A methionine lay at the centre of this site, on a target strand whose backbone was available for pairing, with a partly hydrophobic helix alongside. The target was a DUF3768 domain-containing protein from Alphaproteobacteria, possibly a single domain of it, and the binder was a 76-residue minibinder. Nothing here was measured in a laboratory: all structures and effects on binding were computational predictions.

Target sequence: MTNMDNDKLCPSSEQITNAGRRQNGCQSEACKGYGSMGCTCRIRELNDRLRTTMSGGLVHMTDGIAVLGLSTVNAIFKAISTFTDFTPDNDPWGEHDCAVMEVGGHRIIWKIDYYDRHRTYHSPDAADPKVTVRVLTIMLSQEY

Starting binder: MSEELEEQFESLEDVQDEIEEIAEEAEDEMEFLEMLAELVKENGYPPGMYAFKLGNKIRPIYVSEKGVFEVHRHLQ

A model of the two together, with the target as the first chain:
């Protein structure tokens, strides 16, 4: 009785298999219709939207990224938006919230963090965009 | 690294009054950056690195076709 629709929205098969045995506990209205595993799927959907469209959150970069130049920065954005190599080792919760990649000879890290609306504390519910400020940060690996 | 940032960033001083107006109107940072993105687009600023003054702070940004993104100094 696990959610077949969640498999369409949440492509990490091994992560979902293991997580299907955990108590999720999410009660957010933003997760309505997703079941006990739906909060992870919703978080993934929101993260994928931010990294593929650069909207739905704040996008920050370090000065080390910015000084690489327009062509390299555009290539980095494209690489982030098209990245699909999430595995149980690098993405154990299936949220698609961070990765390391090589672009233009540079090793970069990007990550999405979830804050409350004042950006003072962690979000009370990362699956609910009404109470979350999502921040994508892009940096060189040596800056991490 | 910081001197490279200053040398590589172009000024938005020609629209400084407008930047100050949208900073007063915006409810939060996300709305401010969305309004700033529209401002730079309407005024024909090409994609690139820019900086503007807001209060006593210089704020470096990256302007792209997809929006305006903040640049942060990373101290090692």
């Amino acid at each position: 009785m696990t959610n077949m629709d969640n498999d369409k929205l949440c492509p990490s098969s091994e992560q979902i298999t293991n997580a299907g045995r955990r108590q999720n506990g999410c009660q957010s209205e933003a997760c309505k219709g997703y079941g006990s595993m739906g909060c992870t799927c919703r978080i993934r959907e929101l993260n994928d939207r931010l990294r593929t469209t650069m909207s739905g959150g704040l996008v920050h970069m370090t000065d080390g990224i910015a000084v690489l130049g327009l062509s390299t920065v555009n290539a980095i954005f494209k690489a982030i938006s098209t990245f699909t190599d999430f595995t149980p080792d690098n993405d154990p919760w299936g949220e698609h919230d961070c990765a390391v990649m090589e672009v233009g000879g540079h090793r970069i890290i990007w990550k999405i963090d979830y804050y409350d609306r004042h950006r003072t504390y962690h979000s009370p519910d990362a699956a609910d965009p009404k109470v979350t400020v999502r921040v994508l940060t892009i940096m060189l690996s040596q800056e991490y | 690294m910081s001197e490279e940032l200053e040398e590589q960033f172009e000024s938005l001083e020609d629209v400084q009054d407008e930047i100050e107006e949208i900073a007063e109107e915006a409810e939060d940072e996300m709305e401010f950056l969305e309004m700033l993105a529209e401002l730079v687009k309407e005024n024909g600023y090409p994609p690139g690195m820019y900086a503007f003054k807001l209060g006593n702070k210089i704020r470096p940004i990256y302007v792209s076709e997809k929006g305006v993104f903040e640049v942060h100094r990373h101290l090692q």

That methionine was target M61. In the starting model, the binder's third strand ran along it, with binder E70 and H72 making backbone hydrogen bonds to target V59, M61 and D63. Binder Y62, F69 and V71 gathered around the M61 side chain, while the binder's third helix lay against target G56, G57 and L58. Each mutant was built on the running best and compared with it.

The first mutant, M30I, scored above the starting design. In the binder's third helix, the methionine had lain across target G56, G57 and L58, and the isoleucine kept G57 and L58. Elsewhere, binder M49 picked up target V67, and binder Y62 lost target F77. A compact, less flexible side chain may have suited the flat surface that the glycines offered, although the contacts alone did not explain the gain. M30I became part of the running best.

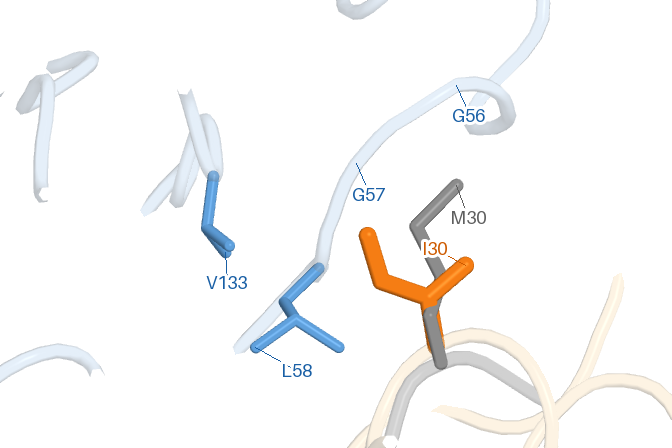
M30I beside target G56, G57 and L58, with the old side chain in gray, the new one in orange and target residues in blue. Throughout, dashed lines are the polar contacts of just the one model drawn; the text follows the consensus of the predictions, so the two can differ.

With I30Q and V71A together, predicted affinity fell sharply. The mutant could not be placed reliably on the target, so there were no new contacts to read. Binder I30 had rested on target G57 and L58, and V71, in the third strand, on target M61, D63 and A66. One change made a hydrophobic contact polar and the other shrank one, and this mutant could not tell them apart. Both were dropped.

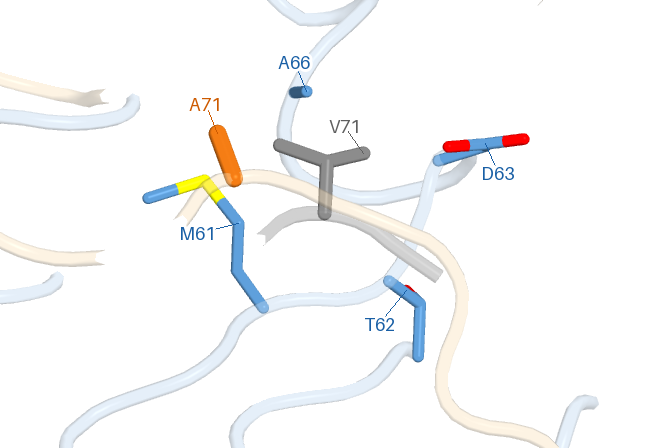
V71A with target M61, T62, D63 and A66.

V71A alone also ranked far lower, again without a trustworthy model of the complex. This change was therefore enough to cause a collapse. Valine's branched side chain had filled the space where the target's strand met its helix, among M61, D63 and A66. Alanine probably left a gap there, and it is also a poorer strand former. The valine stayed.

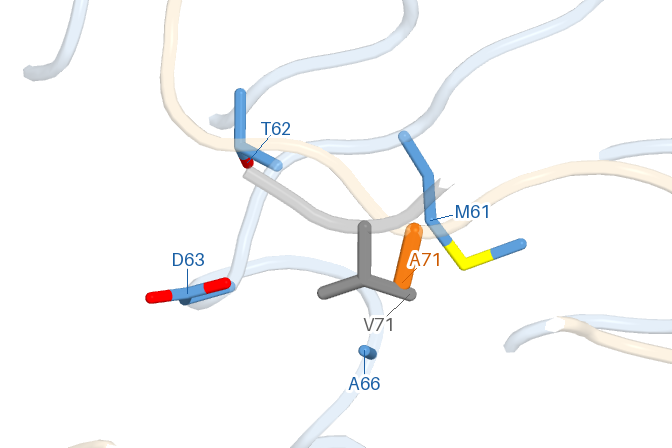
V71A among target M61, T62, D63 and A66.

The pair P47E and M49R was predicted to be harmless, though it brought no gain and was not kept. In a binder loop, the glutamate settled against target L70, which the proline had only grazed. In the first strand, the arginine covered target A66 and V67 just as the methionine had. Arginine has a long hydrocarbon stem, which presumably stood in for methionine while the charged tip stayed in water.

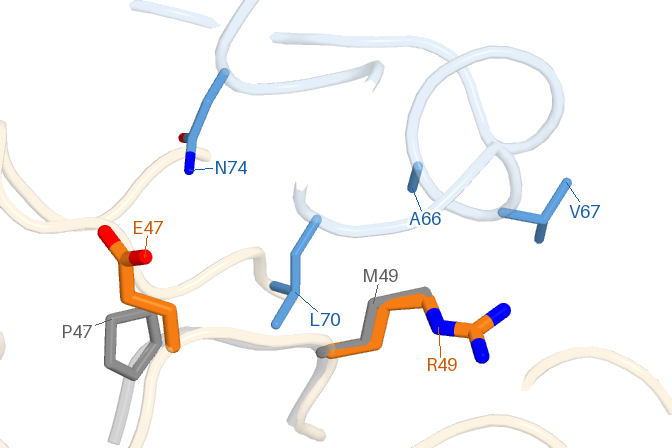
P47E and M49R near target A66, V67 and L70.

H74I was expected to reduce affinity. From the loop after the binder's third strand, the histidine had touched both target T62 and E143, whereas the isoleucine reached only T62. A polar ring was plausibly a better neighbour for a glutamate than a purely hydrocarbon side chain. The running best kept its histidine.

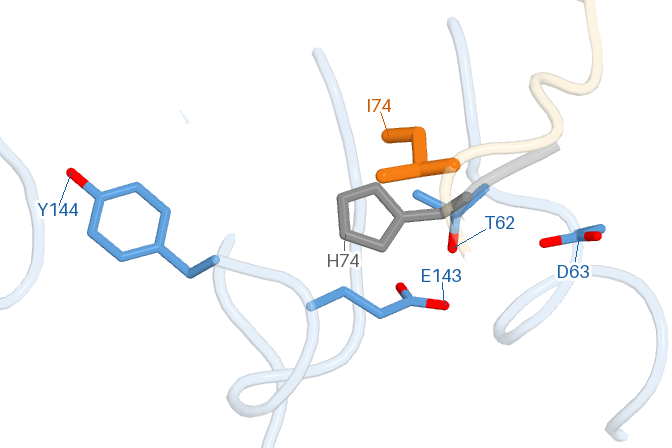
H74I near target T62, D63 and E143.

For P60R with H72I, predicted affinity rose. The proline in the binder's second strand had made no lasting contact with the target, and the arginine formed a salt bridge with target D63. In the third strand, I72 gave up the histidine's hydrogen bond to target H60 but packed against both H60 and T62, with the backbone bonds to M61 and D63 intact. Binder V71 slipped away from target M61.

The salt bridge, the broader packing and the exchange of proline and histidine for residues that suit a strand were all possible reasons. Neither change could take the credit alone, and both were carried into the running best.

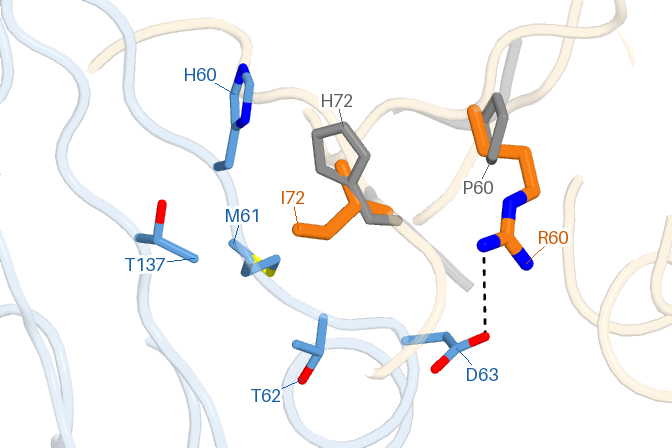
P60R and H72I with target H60, M61, T62 and D63.

Y62M with K66F scored level with the running best and was set aside. In the binder's second strand, methionine reproduced the tyrosine's contacts with target M61, A66 and V73, suggesting that this hydrophobic patch did not require a ring. In the following loop, F66 left the lysine's partner, target M54, for N74 and F77. Small gains elsewhere came with losses, including the backbone bond from binder E70 to target V59.

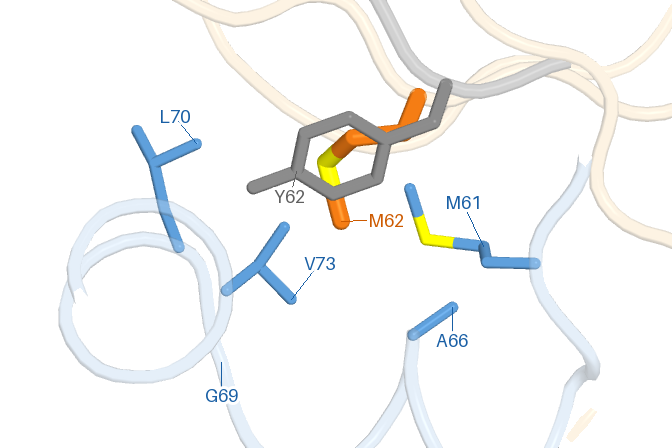
Y62M facing target M61, A66, L70 and V73.

Combining Y62M with S64L left predicted affinity about where it was. This time the methionine lay on target M61, A66 and L70 and let go of V73. Further along the second strand, the leucine packed against target F77, which the serine had scarcely reached. Meanwhile binder F69 lost target M61 and the E70 backbone bond to target V59 was again absent, so the added contact may have been offset. Neither change was adopted.

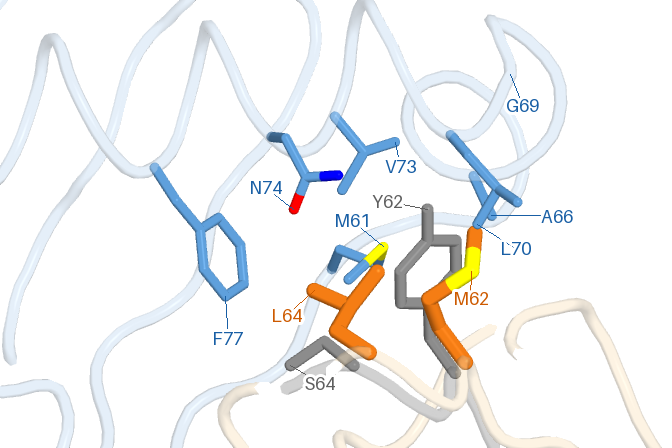
Y62M and S64L near target M61, A66, L70, V73 and F77.

M49Q was predicted to be harmful and was rejected. The binder's methionine had spanned target A66 and V67, but the glutamine held only A66. Binder K66 and E70 also lost their packing on target M54 and H60, despite small gains elsewhere. Since arginine had been tolerated here alongside P47E, polarity alone was an unlikely explanation. More probably, glutamine offered too short a nonpolar stretch to cover this face of the helix.

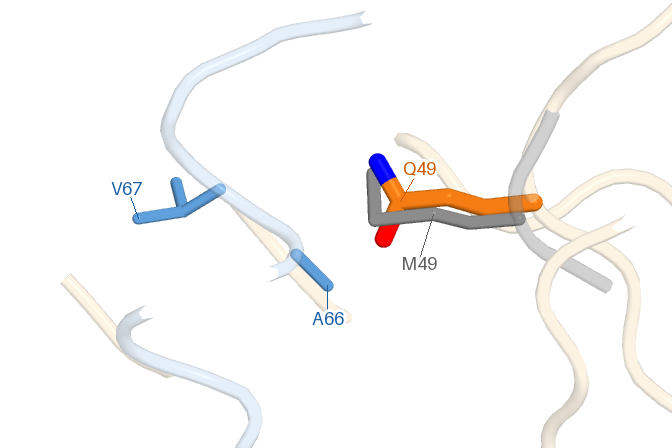
M49Q beside target A66 and V67.

The mutant carrying E29Q and R73W ranked lower. In the binder's third helix, the glutamate had touched target L58 and R119, and the neutral glutamine kept only L58. Just past the third strand, the tryptophan pressed against target D63, which the arginine had only brushed, and the salt bridge from binder R60 to D63 disappeared. Each change removed a charge that complemented a nearby target residue, so either could have been responsible. Both were discarded.

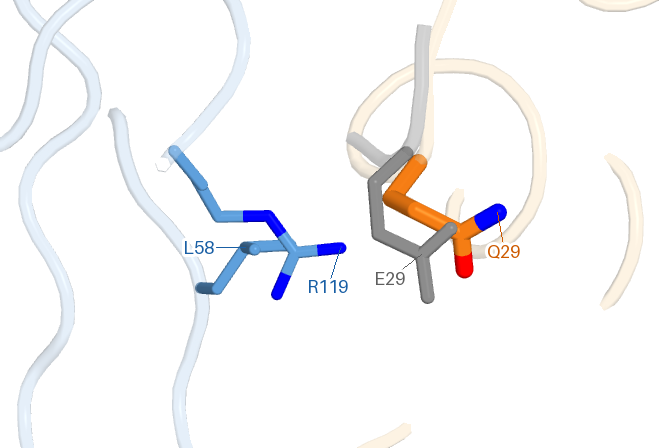
E29Q with target L58 and R119.

L33H made no appreciable difference to predicted affinity. The histidine, in the binder's third helix, leaned on target L58 more fully than the leucine had, and binder V71 regained target M61. Binder E29 and I30 already covered L58, so further contact there may have had little to add. The leucine remained.

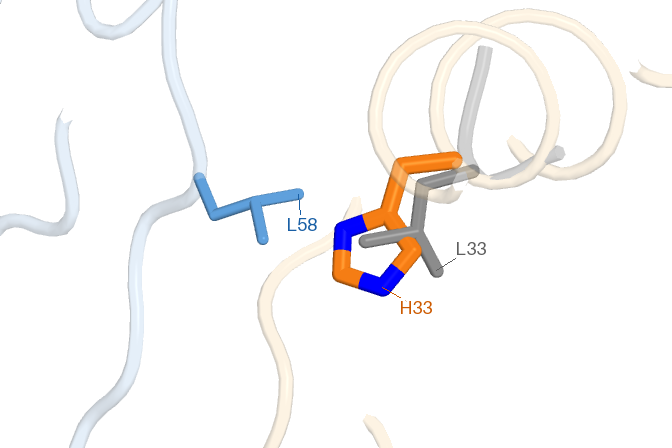
L33H next to target L58.

L5M and Q8H, both in the binder's first helix, were together predicted to be neutral. The methionine lost the leucine's contact with target D63, and the histidine skimmed target V67 as lightly as the glutamine had. This helix appeared to lie at the fringe of the interface, and the running best was left as it was.

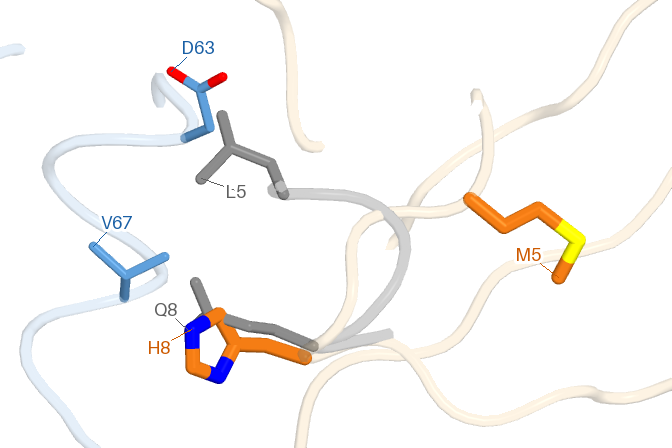
L5M and Q8H near target D63 and V67.

P47M with E70T ranked alongside the running best without replacing it. Like the proline, the methionine in the binder's loop hardly met target L70. In the third strand, the threonine preserved the backbone bonds to target V59 and M61 and the packing on H60, as could be expected of an interaction made largely by the main chain. The salt bridge from binder R60 to target D63 was lost with no evident penalty, a hint that it was not essential.

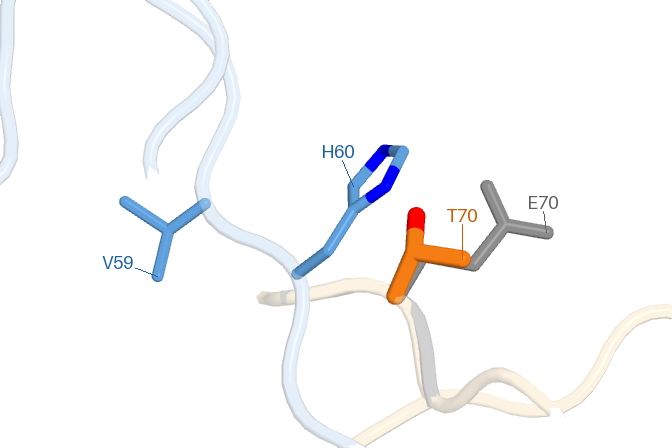
E70T beside target V59 and H60.

Predicted affinity fell with P47N and G48P, and neither was retained. The original binder residues, where a loop entered the first strand, had both been in faint contact with target L70, and their replacements made no stable contact at all. The neighbouring binder M49 also lost target V67. Position 47 had accepted glutamate and methionine in other mutants, so suspicion fell on G48P, since proline cannot adopt many of the backbone shapes open to glycine. That remained an inference, because the change was not isolated.

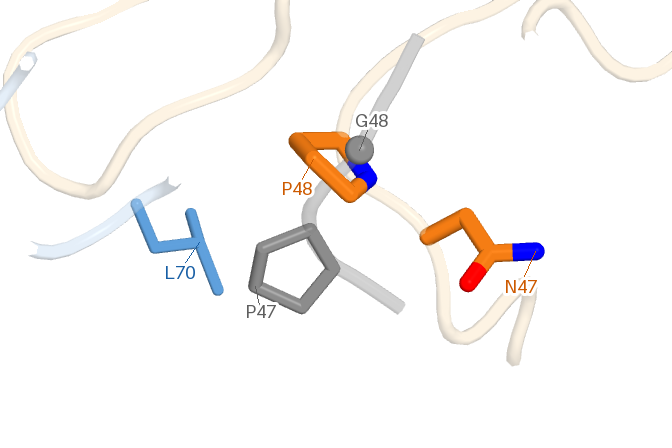
P47N and G48P near target L70, with the old binder laid onto the new pose.

K66F by itself was predicted to be harmless but no more helpful than the lysine, which stayed. The ring swung away from target M54 and lay against N74, F77 and K78, while binder V71 recovered target M61. The contacts did not explain why this broader packing earned nothing, though it did come at the price of the M54 contact.

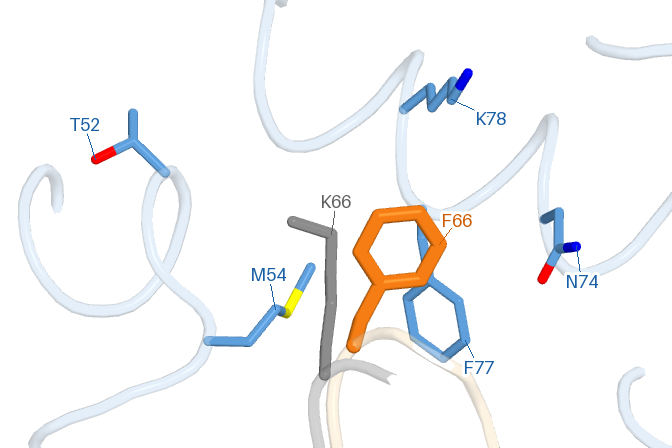
K66F among target M54, N74, F77 and K78.

K66F together with E70D likewise scored about the same as the running best. Here the phenylalanine exchanged target M54 for F77 alone. The shorter aspartate still touched target H60 and kept the backbone bond to M61, but lost the one to V59. That end of the strand pairing could apparently loosen at little cost. The pair was not carried forward.

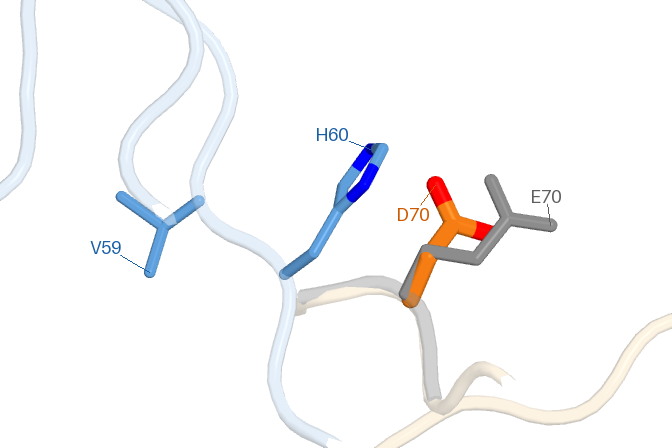
E70D beside target V59 and H60.

With K66R, predicted affinity held steady. The arginine kept both the positive charge and the contact with target M54, and extended to F77 as well. Lysine, phenylalanine and arginine had thus fared alike, suggesting that this binder loop position was exposed enough to accept varied chemistry. The running best kept its lysine.

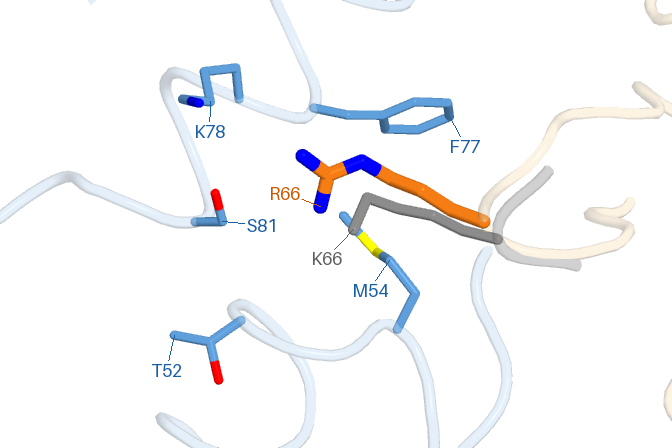
K66R among target M54, F77 and K78.

I30E ranked neither higher nor lower and was not taken up. The glutamate lost the isoleucine's packing on target L58, but stayed against G57 and formed a hydrogen bond to its backbone. Glycine leaves the main chain accessible, so a polar bond may have made up for the lost hydrophobic contact. Position 30 of the binder evidently did not have to be nonpolar.

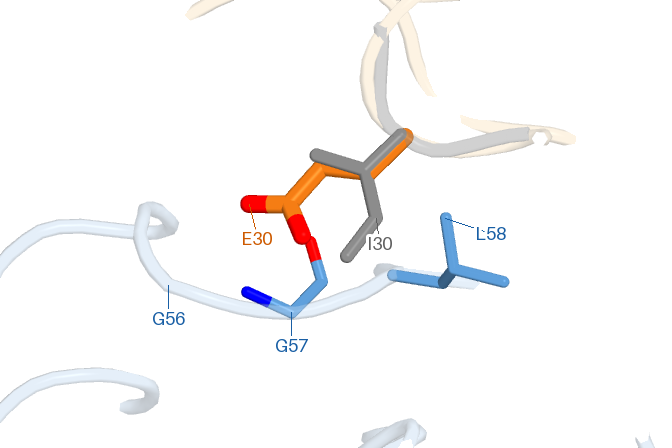
I30E against target G56, G57 and L58.

R60Y was expected to leave affinity essentially unchanged, and the arginine was retained. The tyrosine gave up the salt bridge to target D63 and found no lasting partner, while binder M1 and L5 gained contacts with target D63 and V67. The salt bridge again looked dispensable. The earlier gain from P60R with H72I may therefore have owed more to the isoleucine, or simply to removing proline from a strand.

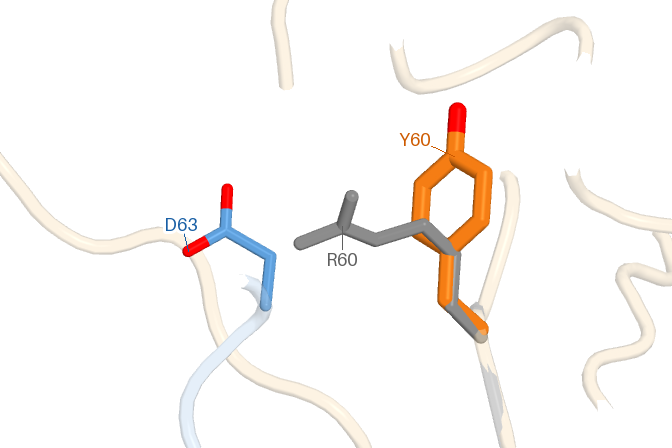
R60Y near target D63.

The best design overall carried M30I, P60R and H72I. It ranked far higher than the starting binder, and its interface was modelled with confidence.

Final binder: MSEELEEQFESLEDVQDEIEEIAEEAEDEIEFLEMLAELVKENGYPPGMYAFKLGNKIRRIYVSEKGVFEVIRHLQ

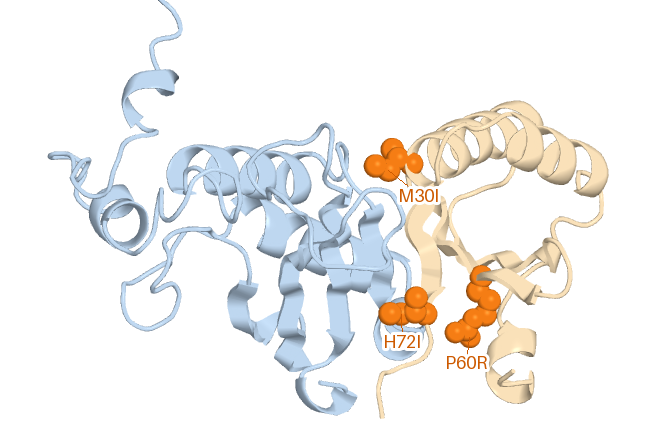
The final complex, with the target in pale blue, the binder in pale orange and the side chains that differ from the start as orange spheres.

For this target, the predictions favored a binder strand paired with the backbone from target V59 to D63, with hydrophobic side chains gathered around M61 and the adjoining helix. Valine at binder position 71 was the clearest requirement. F69, which was never varied, covered target M54, V59, M61 and F77, and position 62 accepted either tyrosine or methionine. Position 49 preferred a long nonpolar stretch across target A66 and V67. Isoleucine at 72 suited target H60 and T62, at least when accompanied by the replacement of proline at 60, and histidine at 74 suited T62 and E143. Against target G57, position 30 did best with isoleucine or a hydrogen-bonding glutamate.

The predictions argued against shrinking binder V71 to alanine, putting glutamine at 49 or putting isoleucine at 74. Less certainly, since these changes came in pairs, they discouraged proline at 48 and the loss of the charges at 29 and 73. Positions 5, 8, 33, 47, 64, 66 and 70 left room for variation, but extra contacts around the rim brought no predicted gain in affinity.